# Changes to an antibody Fv against a Nocardia MoaD/ThiS family protein

The target is a MoaD/ThiS family protein from Nocardia.

Target sequence: MHTVILPAALRVHADGIPKVQCPGSTLDDVISHLTRQYPGIGSRIISADNTIRRFVNIYVDDEDVRSLNGMSTPLQEGATIIILSAVAGG

Starting antibody Fv, VH and VL: VH: QVQLQQSGSEMARPGASVKLPCKASGDDLDDSYFHWVKQRHGHGPEWIGNIFYGTDTTNYAEKFKNKVTLTVDRSSRTVYMHLSRLTSEDSAVYYCTRVDLFDDYDYWGQGTSLTVSS VL: DILMTQTPLSLPVSLGDQASISCRSSQNLQDSNGHNLLEWYLQRPGQSPKLLIYKASIRLSGVPDRFSGSGSGTDFTLKISRVEAEDLGIYYCFQGLQFPYTFGGGTKLEIK

The predicted pose of the binder on its target:
């Protein structure tokens, strides 16, 4: 079980909950579980081709997953997954 | 499909004001920034400012702060750029662009060609 | 304001050539997380600009892999491994780190 921490902008799509517990061995597994539980979250985190959205950053135990294996990043037991939206930019 | 509809051409006299529309389609506008970009013929683009559709929060380049006002009309799903005290230096193509917090693409209008002449 | 300087201003090529375009910023473009907030756009004649690359090196979905971005801090490069006819136009770099956001002056990629 892993703790997923949601940014404020996404919490409206998770009934206002700031944290969600999700199982999985990879980030992909966790996001799939999260998407089944909160369908509005998945489409805002990943694109249809399973890549992380341009202004979304995901950290696994304080490491940016784009510097790791992206959606295939393996998870240690009890990992903390932080999902952030980037500061406004364009 | 997300589309941004701009007027094709606008004409104005020096000293007048003009209000340029950018009509948006698609969902989730409340999570979108709308940016405006000026491009004079033969020059590179120049960022004017933006407005966050969900809150009407604006940011302007200092150069445009006393020239430009951005507004949202939610009933018509349109962002407006108001240009005041027009001079020939305001003659340009003006692009609106939509950047959604949870989408990968920039969406660009076709541009409005503004001509200011006496 | 952050000044964005592109070189060359004009880059004549033959189809199939490699092309390399440089962008230098007057300030470091890394945000607090180490991401370079540098983008590359292509503007074809009569069209609006089109985003190709963001965060200096990430290709937007649908952009051919012959486009690659590199660099960090103040020095950035866009490379096209084999120029095709649809690649012709004016390329702009852009910084999205601080207001006002600014574009480079452009590099025209054109046939010799």
């Amino acid at each position: 079980m892993h703790t997923v921490i949601l940014p404020a902008a996404l919490r409206v799509h998770a009934d206002g909950i700031p944290k969600v517990q999700c199982p999985g061995s990879t980030l992909d597994d966790v996001i799939s579980h999260l998407t089944r539980q909160y369908p509005g979250i998945g489409s805002r985190i990943i694109s249809a081709d399973n890549t992380i959205r341009r202004f979304v950053n995901i950290y696994v135990d304080d490491e940016d997953v784009r510097s790791l294996n992206g959606m295939s990043t393996p998870l240690q037991e009890g990992a903390t997954i932080i999902i952030l939206s980037a500061v406004a930019g364009g | 499909q997300v589309q941004l509809q701009q007027s094709g051409s606008e004409m104005a006299r020096p000293g007048a004001s003009v209000k340029l529309p950018c009509k948006a389609s698609g969902d989730d506008l409340d999570d979108s920034y709308f940016h405006w970009v000026k491009q004079r013929h033969g020059h590179g683009p120049e960022w004017i400012g933006n407005i966050f559709y969900g809150t009407d929060t604006t940011n302007y380049a200092e150069k445009f702060k006393n020239k430009v006002t951005l507004t949202v009309d939610r009933s018509s799903r349109t962002v407006y750029m108001h240009l005041s005290r027009l001079t020939s230096e305001d003659s340009a193509v003006y692009y609106c662009t939509r950047v959604d917090l949870f989408d990968d693409y920039d969406y660009w209008g076709q541009g409005t060609s503004l001509t200011v002449s006496s | 304001d952050i000044l964005m300087t592109q070189t060359p201003l004009s880059l004549p090529v033959s189809l199939g050539d490699q092309a390399s375009i440089s962008c230098r910023s007057s300030q470091n473009l890394q945000d607090s997380n180490g991401h370079n907030l540098l983008e590359w756009y292509l503007q074809r004649p009569g069209q609006s600009p089109k985003l190709l690359i963001y965060k200096a090196s990430i290709r937007l979905s649908g952009v051919p892999d012959r486009f690659s971005g590199s660099g960090s801090g103040t020095d950035f490069t866009l490379k096209i491994s084999r120029v095709e006819a649809e690649d012709l136009g004016i390329y702009y770099c852009f910084q999205g780190l601080q207001f006002p956001y600014t574009f480079g002056g452009g590099t025209k990629l054109e046939i010799k």

Every structure, contact and binding change described here is a computational model's prediction; none of it was measured.

## VH D106→S

Residue numbers run sequentially along each chain. D106 sat near the end of CDR-H3 in VH, and this change swapped its negatively charged side chain for a small, neutral hydroxyl. The model had no reliable pose for the parent sequence, so it is not known what D106 touched, if anything.

Predicted binding was weaker, and the parent sequence kept D106. The new design had no trustworthy pose either. Loss of the negative charge is a possible reason, but no contact was available to test it.

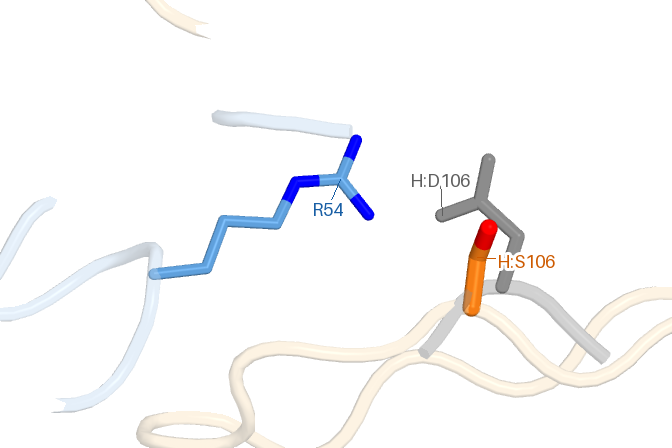
VH D106→S, with the old side chain in gray, the new one in orange and target residue R54 in blue. Each close-up shows one of several predicted models, with close polar atoms joined by dashes; the text follows the consensus of the predictions, so the two can differ.

## VH V99→T

V99 lay at the start of CDR-H3. Threonine has nearly the same size and shape as valine but trades a methyl group for a hydroxyl, making it more polar. The contacts of V99 in the parent sequence could not be read with confidence.

Predicted affinity was essentially unchanged, so the parent sequence stayed as it was, with V99. The pose remained uncertain. The close match in size may explain why so little moved.

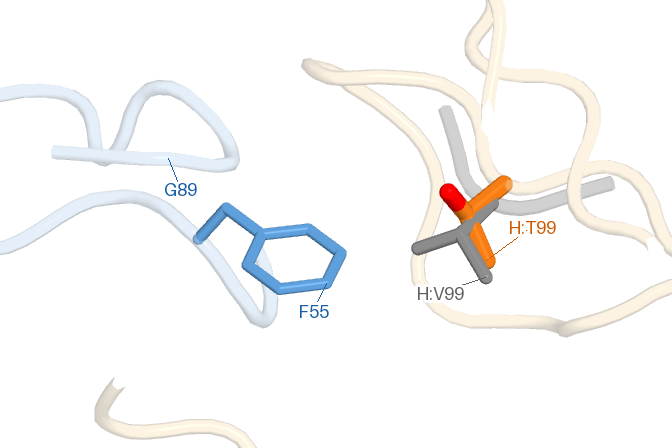
VH V99→T, shown with target residues F55 and G89.

## VH D104→A

D104, in the middle of CDR-H3, was cut back to a single methyl group. That removed both the negative charge and the ability of the side chain to form hydrogen bonds. Its partners in the parent sequence were still unknown.

The change is expected to hurt binding, and D104 was retained. No dependable pose came with the alanine, so the likeliest explanation, the missing carboxylate, is only an inference.

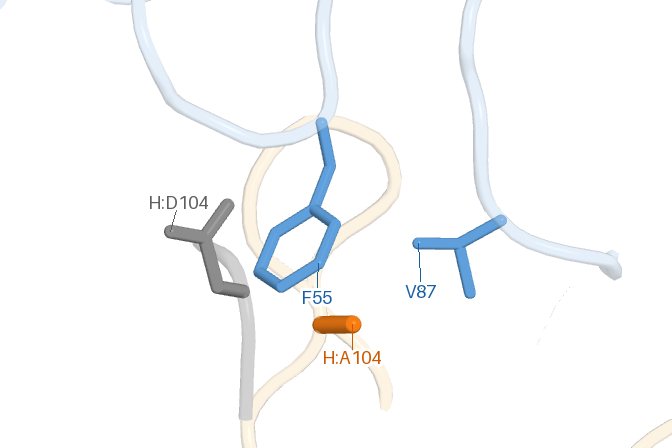
VH D104→A, with the old binder laid onto the new pose, near target residues F55 and V87.

## VH L101→H

Here a greasy CDR-H3 side chain gave way to a polar ring that can carry a positive charge. What L101 rested against in the parent sequence was not resolved.

By the computed score this design was inferior, and L101 stayed. The model again offered no firm pose. Histidine is a poorer fit than leucine for a nonpolar environment, which may be the cause.

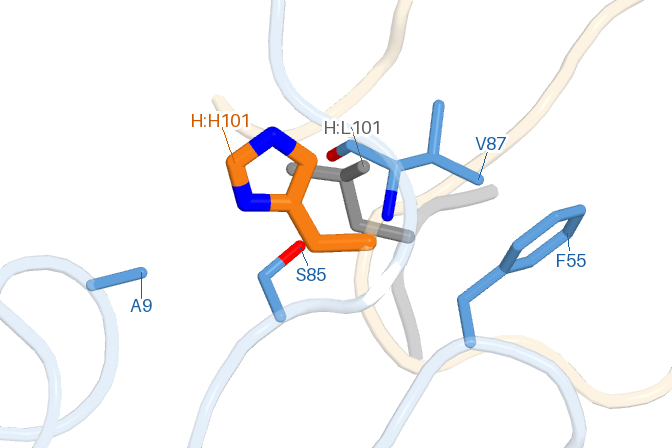
VH L101→H, with target residues A9, F55, S85 and V87.

## VL Y54→D

Y54 is a VL framework residue directly before CDR-L2. Aspartate replaced its large aromatic ring with a short, negatively charged side chain. The parent sequence gave no reliable view of what the tyrosine touched.

Predicted affinity decreased, so Y54 was kept. There was still no pose to read contacts from. The loss of the ring's broad surface is a reasonable suspect.

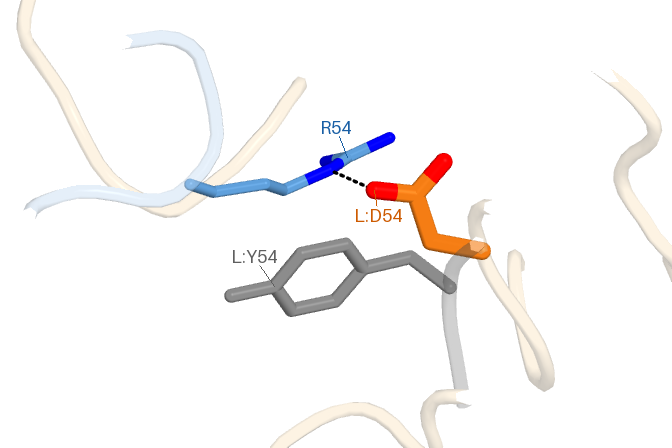
VL Y54→D, shown beside target residue R54.

## VH D104→R

This second change at D104 went further than alanine, reversing the charge from negative to positive and adding a long side chain. The contacts of D104 were no clearer than before.

Predicted binding was weaker than that of the parent sequence, which kept its aspartate. The arginine design lacked a confident pose too. Both alanine and arginine take away the negative charge, so the result is consistent with a need for an acid here.

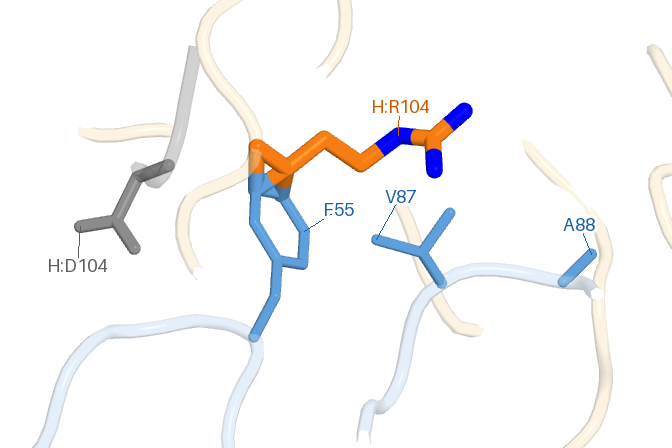
VH D104→R, with the old binder laid onto the new pose and target residues F55, V87 and A88 drawn.

## VL Y54→H

Histidine kept an aromatic ring at Y54, but a smaller and more polar one, without tyrosine's hydroxyl. The original tyrosine's neighbors on the target remained unknown.

The change is expected to hurt, and the parent sequence held on to Y54. With no trustworthy pose, the reason is uncertain; an aromatic ring alone did not seem to be enough.

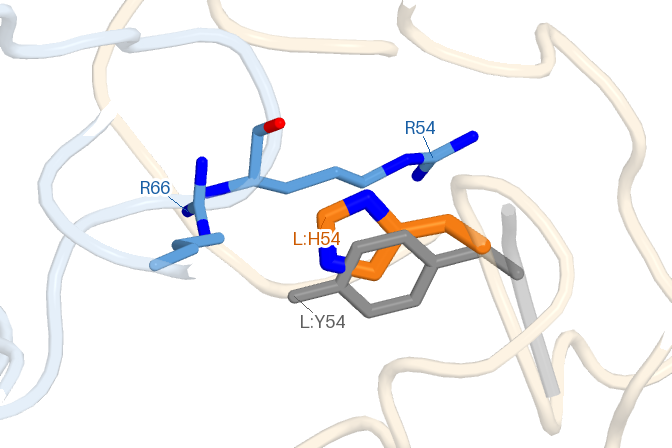
VL Y54→H, with target residues R54 and R66.

## VH D104→W

Tryptophan put the largest natural side chain where the small acid had been, offering plenty of surface for packing but no charge. As before, the parent sequence had no dependable contacts to compare.

This design was inferior by the computed score, and D104 remained. The model did not settle on a pose for it. Extra bulk apparently did not make up for the lost acid.

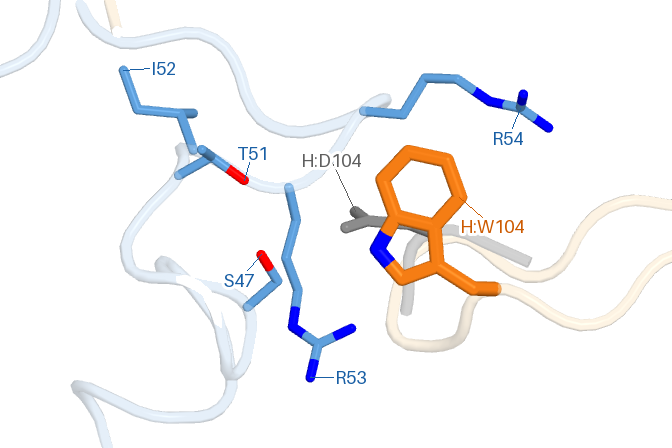
VH D104→W, among target residues S47, T51, I52, R53 and R54.

## VL Y54→L

Leucine kept some of the greasy character of Y54 while removing both the ring and its hydroxyl. The tyrosine's role at the interface was still not visible.

Predicted binding was weaker, so Y54 stayed in place. The pose was again unclear. Acidic, polar aromatic and aliphatic replacements had now all lost ground, which suggests that tyrosine's combination of size, ring and hydroxyl mattered.

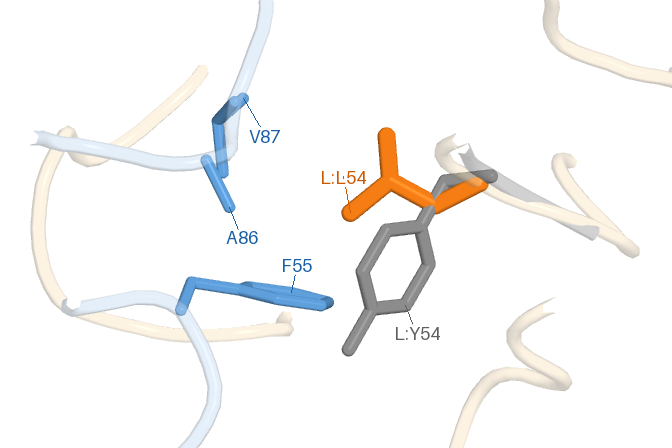
VL Y54→L, with the old binder laid onto the new pose, near target residues F55, A86 and V87.

## VH D106→F

At D106, phenylalanine exchanged a charged side chain for a large hydrophobic ring. It was unknown whether the aspartate met the target at all.

Predicted affinity decreased, and the parent sequence kept D106. No reliable pose emerged. Small, polar serine and large, greasy phenylalanine have only the loss of charge clearly in common, so that remains the simplest guess.

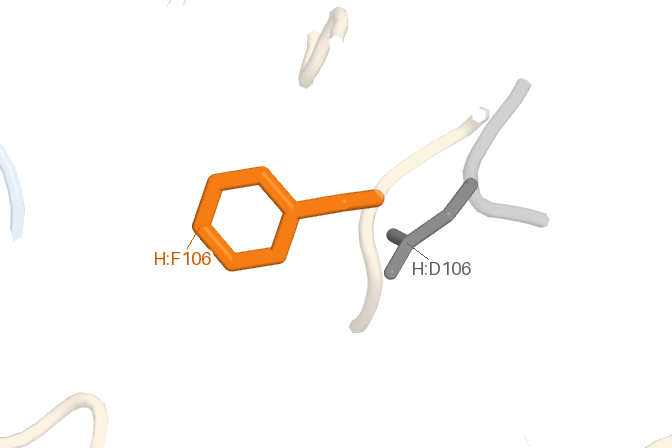
VH D106→F, with the old binder laid onto the new pose; no target residue is close enough to be drawn.

## VH F102→Q

F102 sat near the tip of CDR-H3. Glutamine replaced its flat aromatic ring with a flexible, polar amide. The model had not shown with any confidence where the phenylalanine lay.

The change is expected to hurt, and F102 was retained. The glutamine could not be placed reliably either. A polar chain is a weak substitute for an aromatic ring if the site is nonpolar, though that remained a guess.

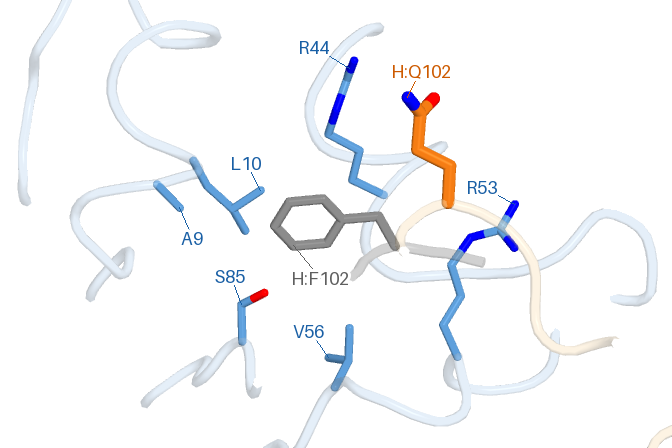
VH F102→Q, with target residues A9, L10, R44, R53, V56 and S85.

## VH F102→A

Alanine was a different test of F102: still nonpolar, but with almost all of the side chain gone. The parent sequence's contacts there were as uncertain as before.

By the computed score the design was inferior, and the phenylalanine stayed. There was no firm pose. Together with the glutamine result, this hints that both size and nonpolar character counted.

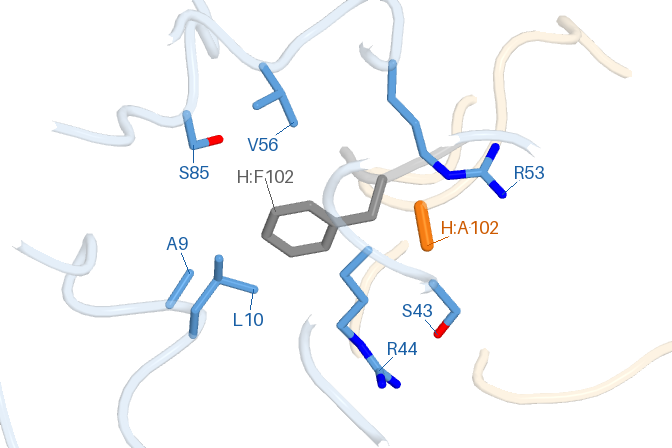
VH F102→A, with target residues A9, L10, S43, R44, R53, V56 and S85.

## VL L37→Q

L37 lay in CDR-L1, and this change turned a hydrophobic side chain into a polar one of similar length. Nothing reliable was known about what L37 touched.

Predicted binding was stronger, and Q37 was carried forward into the parent sequence. The pose was now clear enough to read, yet Q37 itself had no lasting contact with the target. The contacts therefore do not explain the gain; a polar side chain may simply suit an exposed loop better.

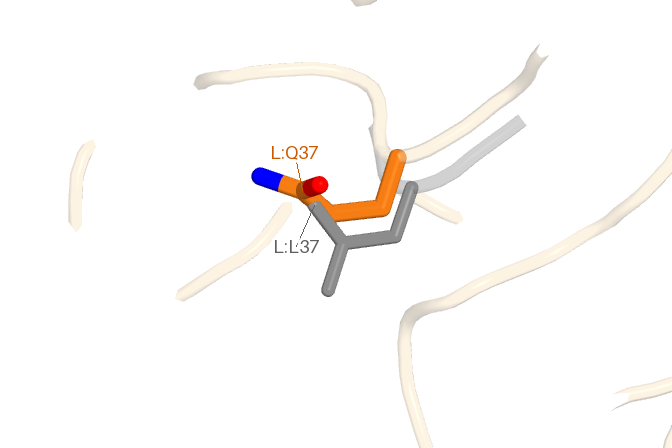
VL L37→Q; no target residue is close enough to be drawn.

## VH F102→D

With Q37 in place, the parent sequence showed F102 packed against the target's A9, L10, R44, V56 and S85. Aspartate would lose that ring but bring a negative charge close to R44.

Predicted affinity fell by a large margin, and F102 was kept. The confident pose disappeared as well. Any attraction to R44 evidently did not compensate, probably because a short charged group cannot replace the ring's packing against A9, L10 and V56.

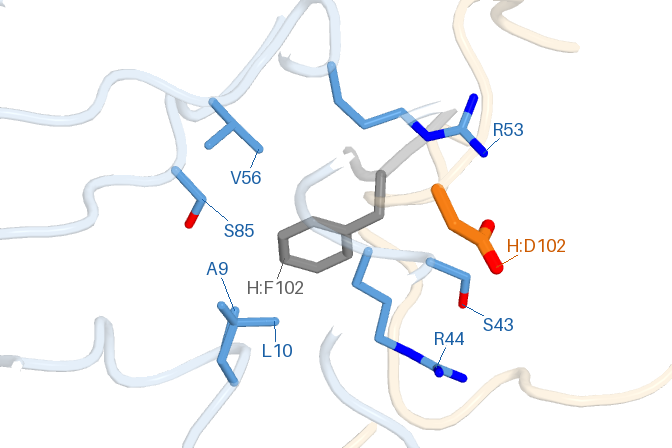
VH F102→D, with target residues A9, L10, S43, R44, R53, V56 and S85.

## VH F102→W

Tryptophan kept the aromatic character of F102 and enlarged it. The phenylalanine it replaced had the same neighbors as before: A9, L10, R44, V56 and S85.

This design was superior by the computed score, and W102 joined Q37 in the parent sequence. W102 packed on P7, L10, R44, V56 and S85. Elsewhere, VH D103 gained a salt bridge with R53, and VL K55 packed on R66. The larger ring probably helped by covering more nonpolar surface, though the gains elsewhere may have contributed.

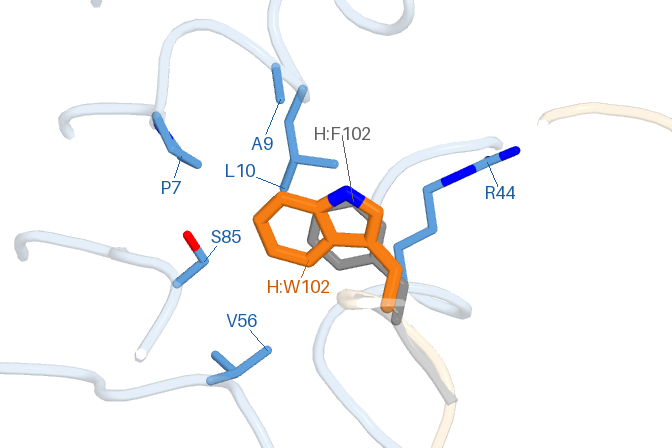
VH F102→W, with target residues P7, A9, L10, R44, V56 and S85.

## VL G96→L

G96, in CDR-L3, had no side chain and made only slight contact with the target's G89. Leucine added a branched hydrophobic group at that spot.

The change is expected to help, and L96 was carried forward with Q37 and W102. Its own contacts were still light, now reaching F55, A88 and G89. In the same pose, VL L51 packed on R54, and the side chain of VL Y101 hydrogen-bonded to the backbone of A88. Added hydrophobic contact is a plausible reason, but these shifts may matter as much.

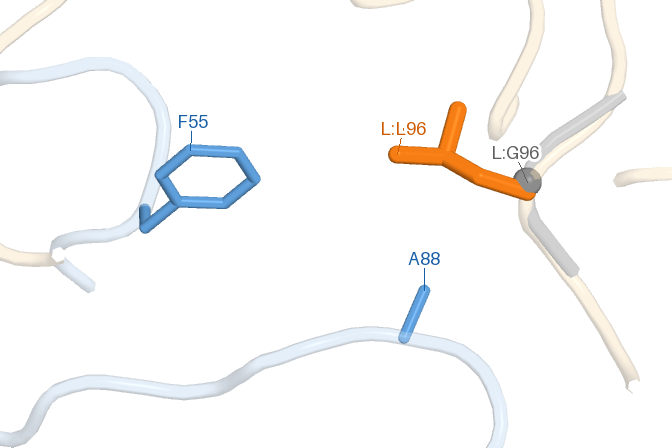
VL G96→L, near target residues F55 and A88.

## VH D104→G

By now the contacts of D104 could be read. It packed on R53 and R54, formed a salt bridge with R53, and hydrogen-bonded to R54 through its own backbone, while its side chain hydrogen-bonded to the backbone of R54. Glycine removed the side chain entirely.

Predicted binding was far weaker, and D104 stayed. The confident pose was lost too. The missing negative charge beside two arginines is the likeliest reason, and it fits the alanine, arginine and tryptophan results.

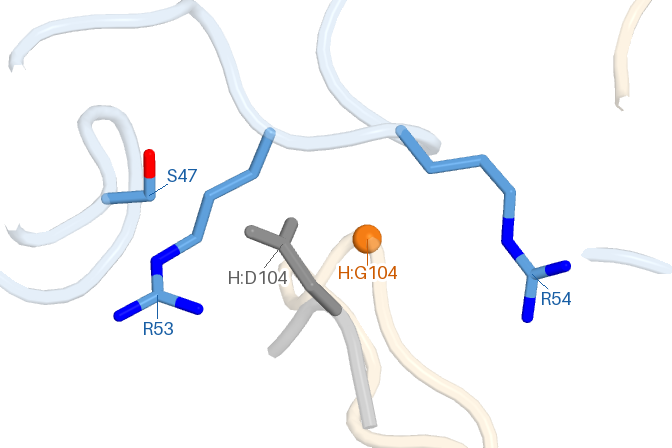
VH D104→G, with target residues S47, R53 and R54.

## The final sequence

The best design by prediction carried VL L37→Q, VH F102→W and VL G96→L. Its predicted binding was far stronger than the starting antibody's, with moderate confidence in the interface.

Final antibody Fv, VH and VL: VH: QVQLQQSGSEMARPGASVKLPCKASGDDLDDSYFHWVKQRHGHGPEWIGNIFYGTDTTNYAEKFKNKVTLTVDRSSRTVYMHLSRLTSEDSAVYYCTRVDLWDDYDYWGQGTSLTVSS VL: DILMTQTPLSLPVSLGDQASISCRSSQNLQDSNGHNQLEWYLQRPGQSPKLLIYKASIRLSGVPDRFSGSGSGTDFTLKISRVEAEDLGIYYCFQLLQFPYTFGGGTKLEIK

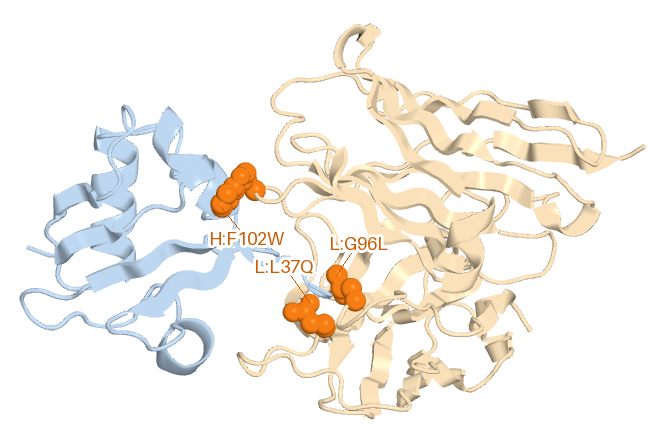
The whole final complex, with the target in pale blue, the binder in pale orange and the side chains that differ from the start as orange spheres.

## What this target wants from a binder

The predictions favor a large aromatic side chain at VH 102, over the patch formed by P7, A9, L10, R44, V56 and S85. Tryptophan ranked above phenylalanine, while glutamine, alanine and aspartate all ranked below it.

They also favor acids facing the target's arginines. D104 is the best supported: alanine, arginine, tryptophan and glycine all lost there. In the final model, VH D28 pairs with R44, VH D103 with R53 and VL E39 with R54, but those three were never varied. D106 also seems worth keeping, although it shows no target contact.

On VL, Y54 packs on R54, and none of its three replacements held up. Near F55, V87, A88 and G89, modest hydrophobic groups look suitable: VL L96 came with a gain, and VH L101, which packs on V87, was preferred to histidine. Q37 is favored over leucine and packs on A88 in the final model, but the reason for its benefit remains unclear.

What to avoid, on these predictions, is removing the acid at VH 104, shrinking or charging the side chain at VH 102, and replacing VL Y54. Adding positive charge near the arginines also looks risky; VL K55 already sits close to R66, though no change tested it.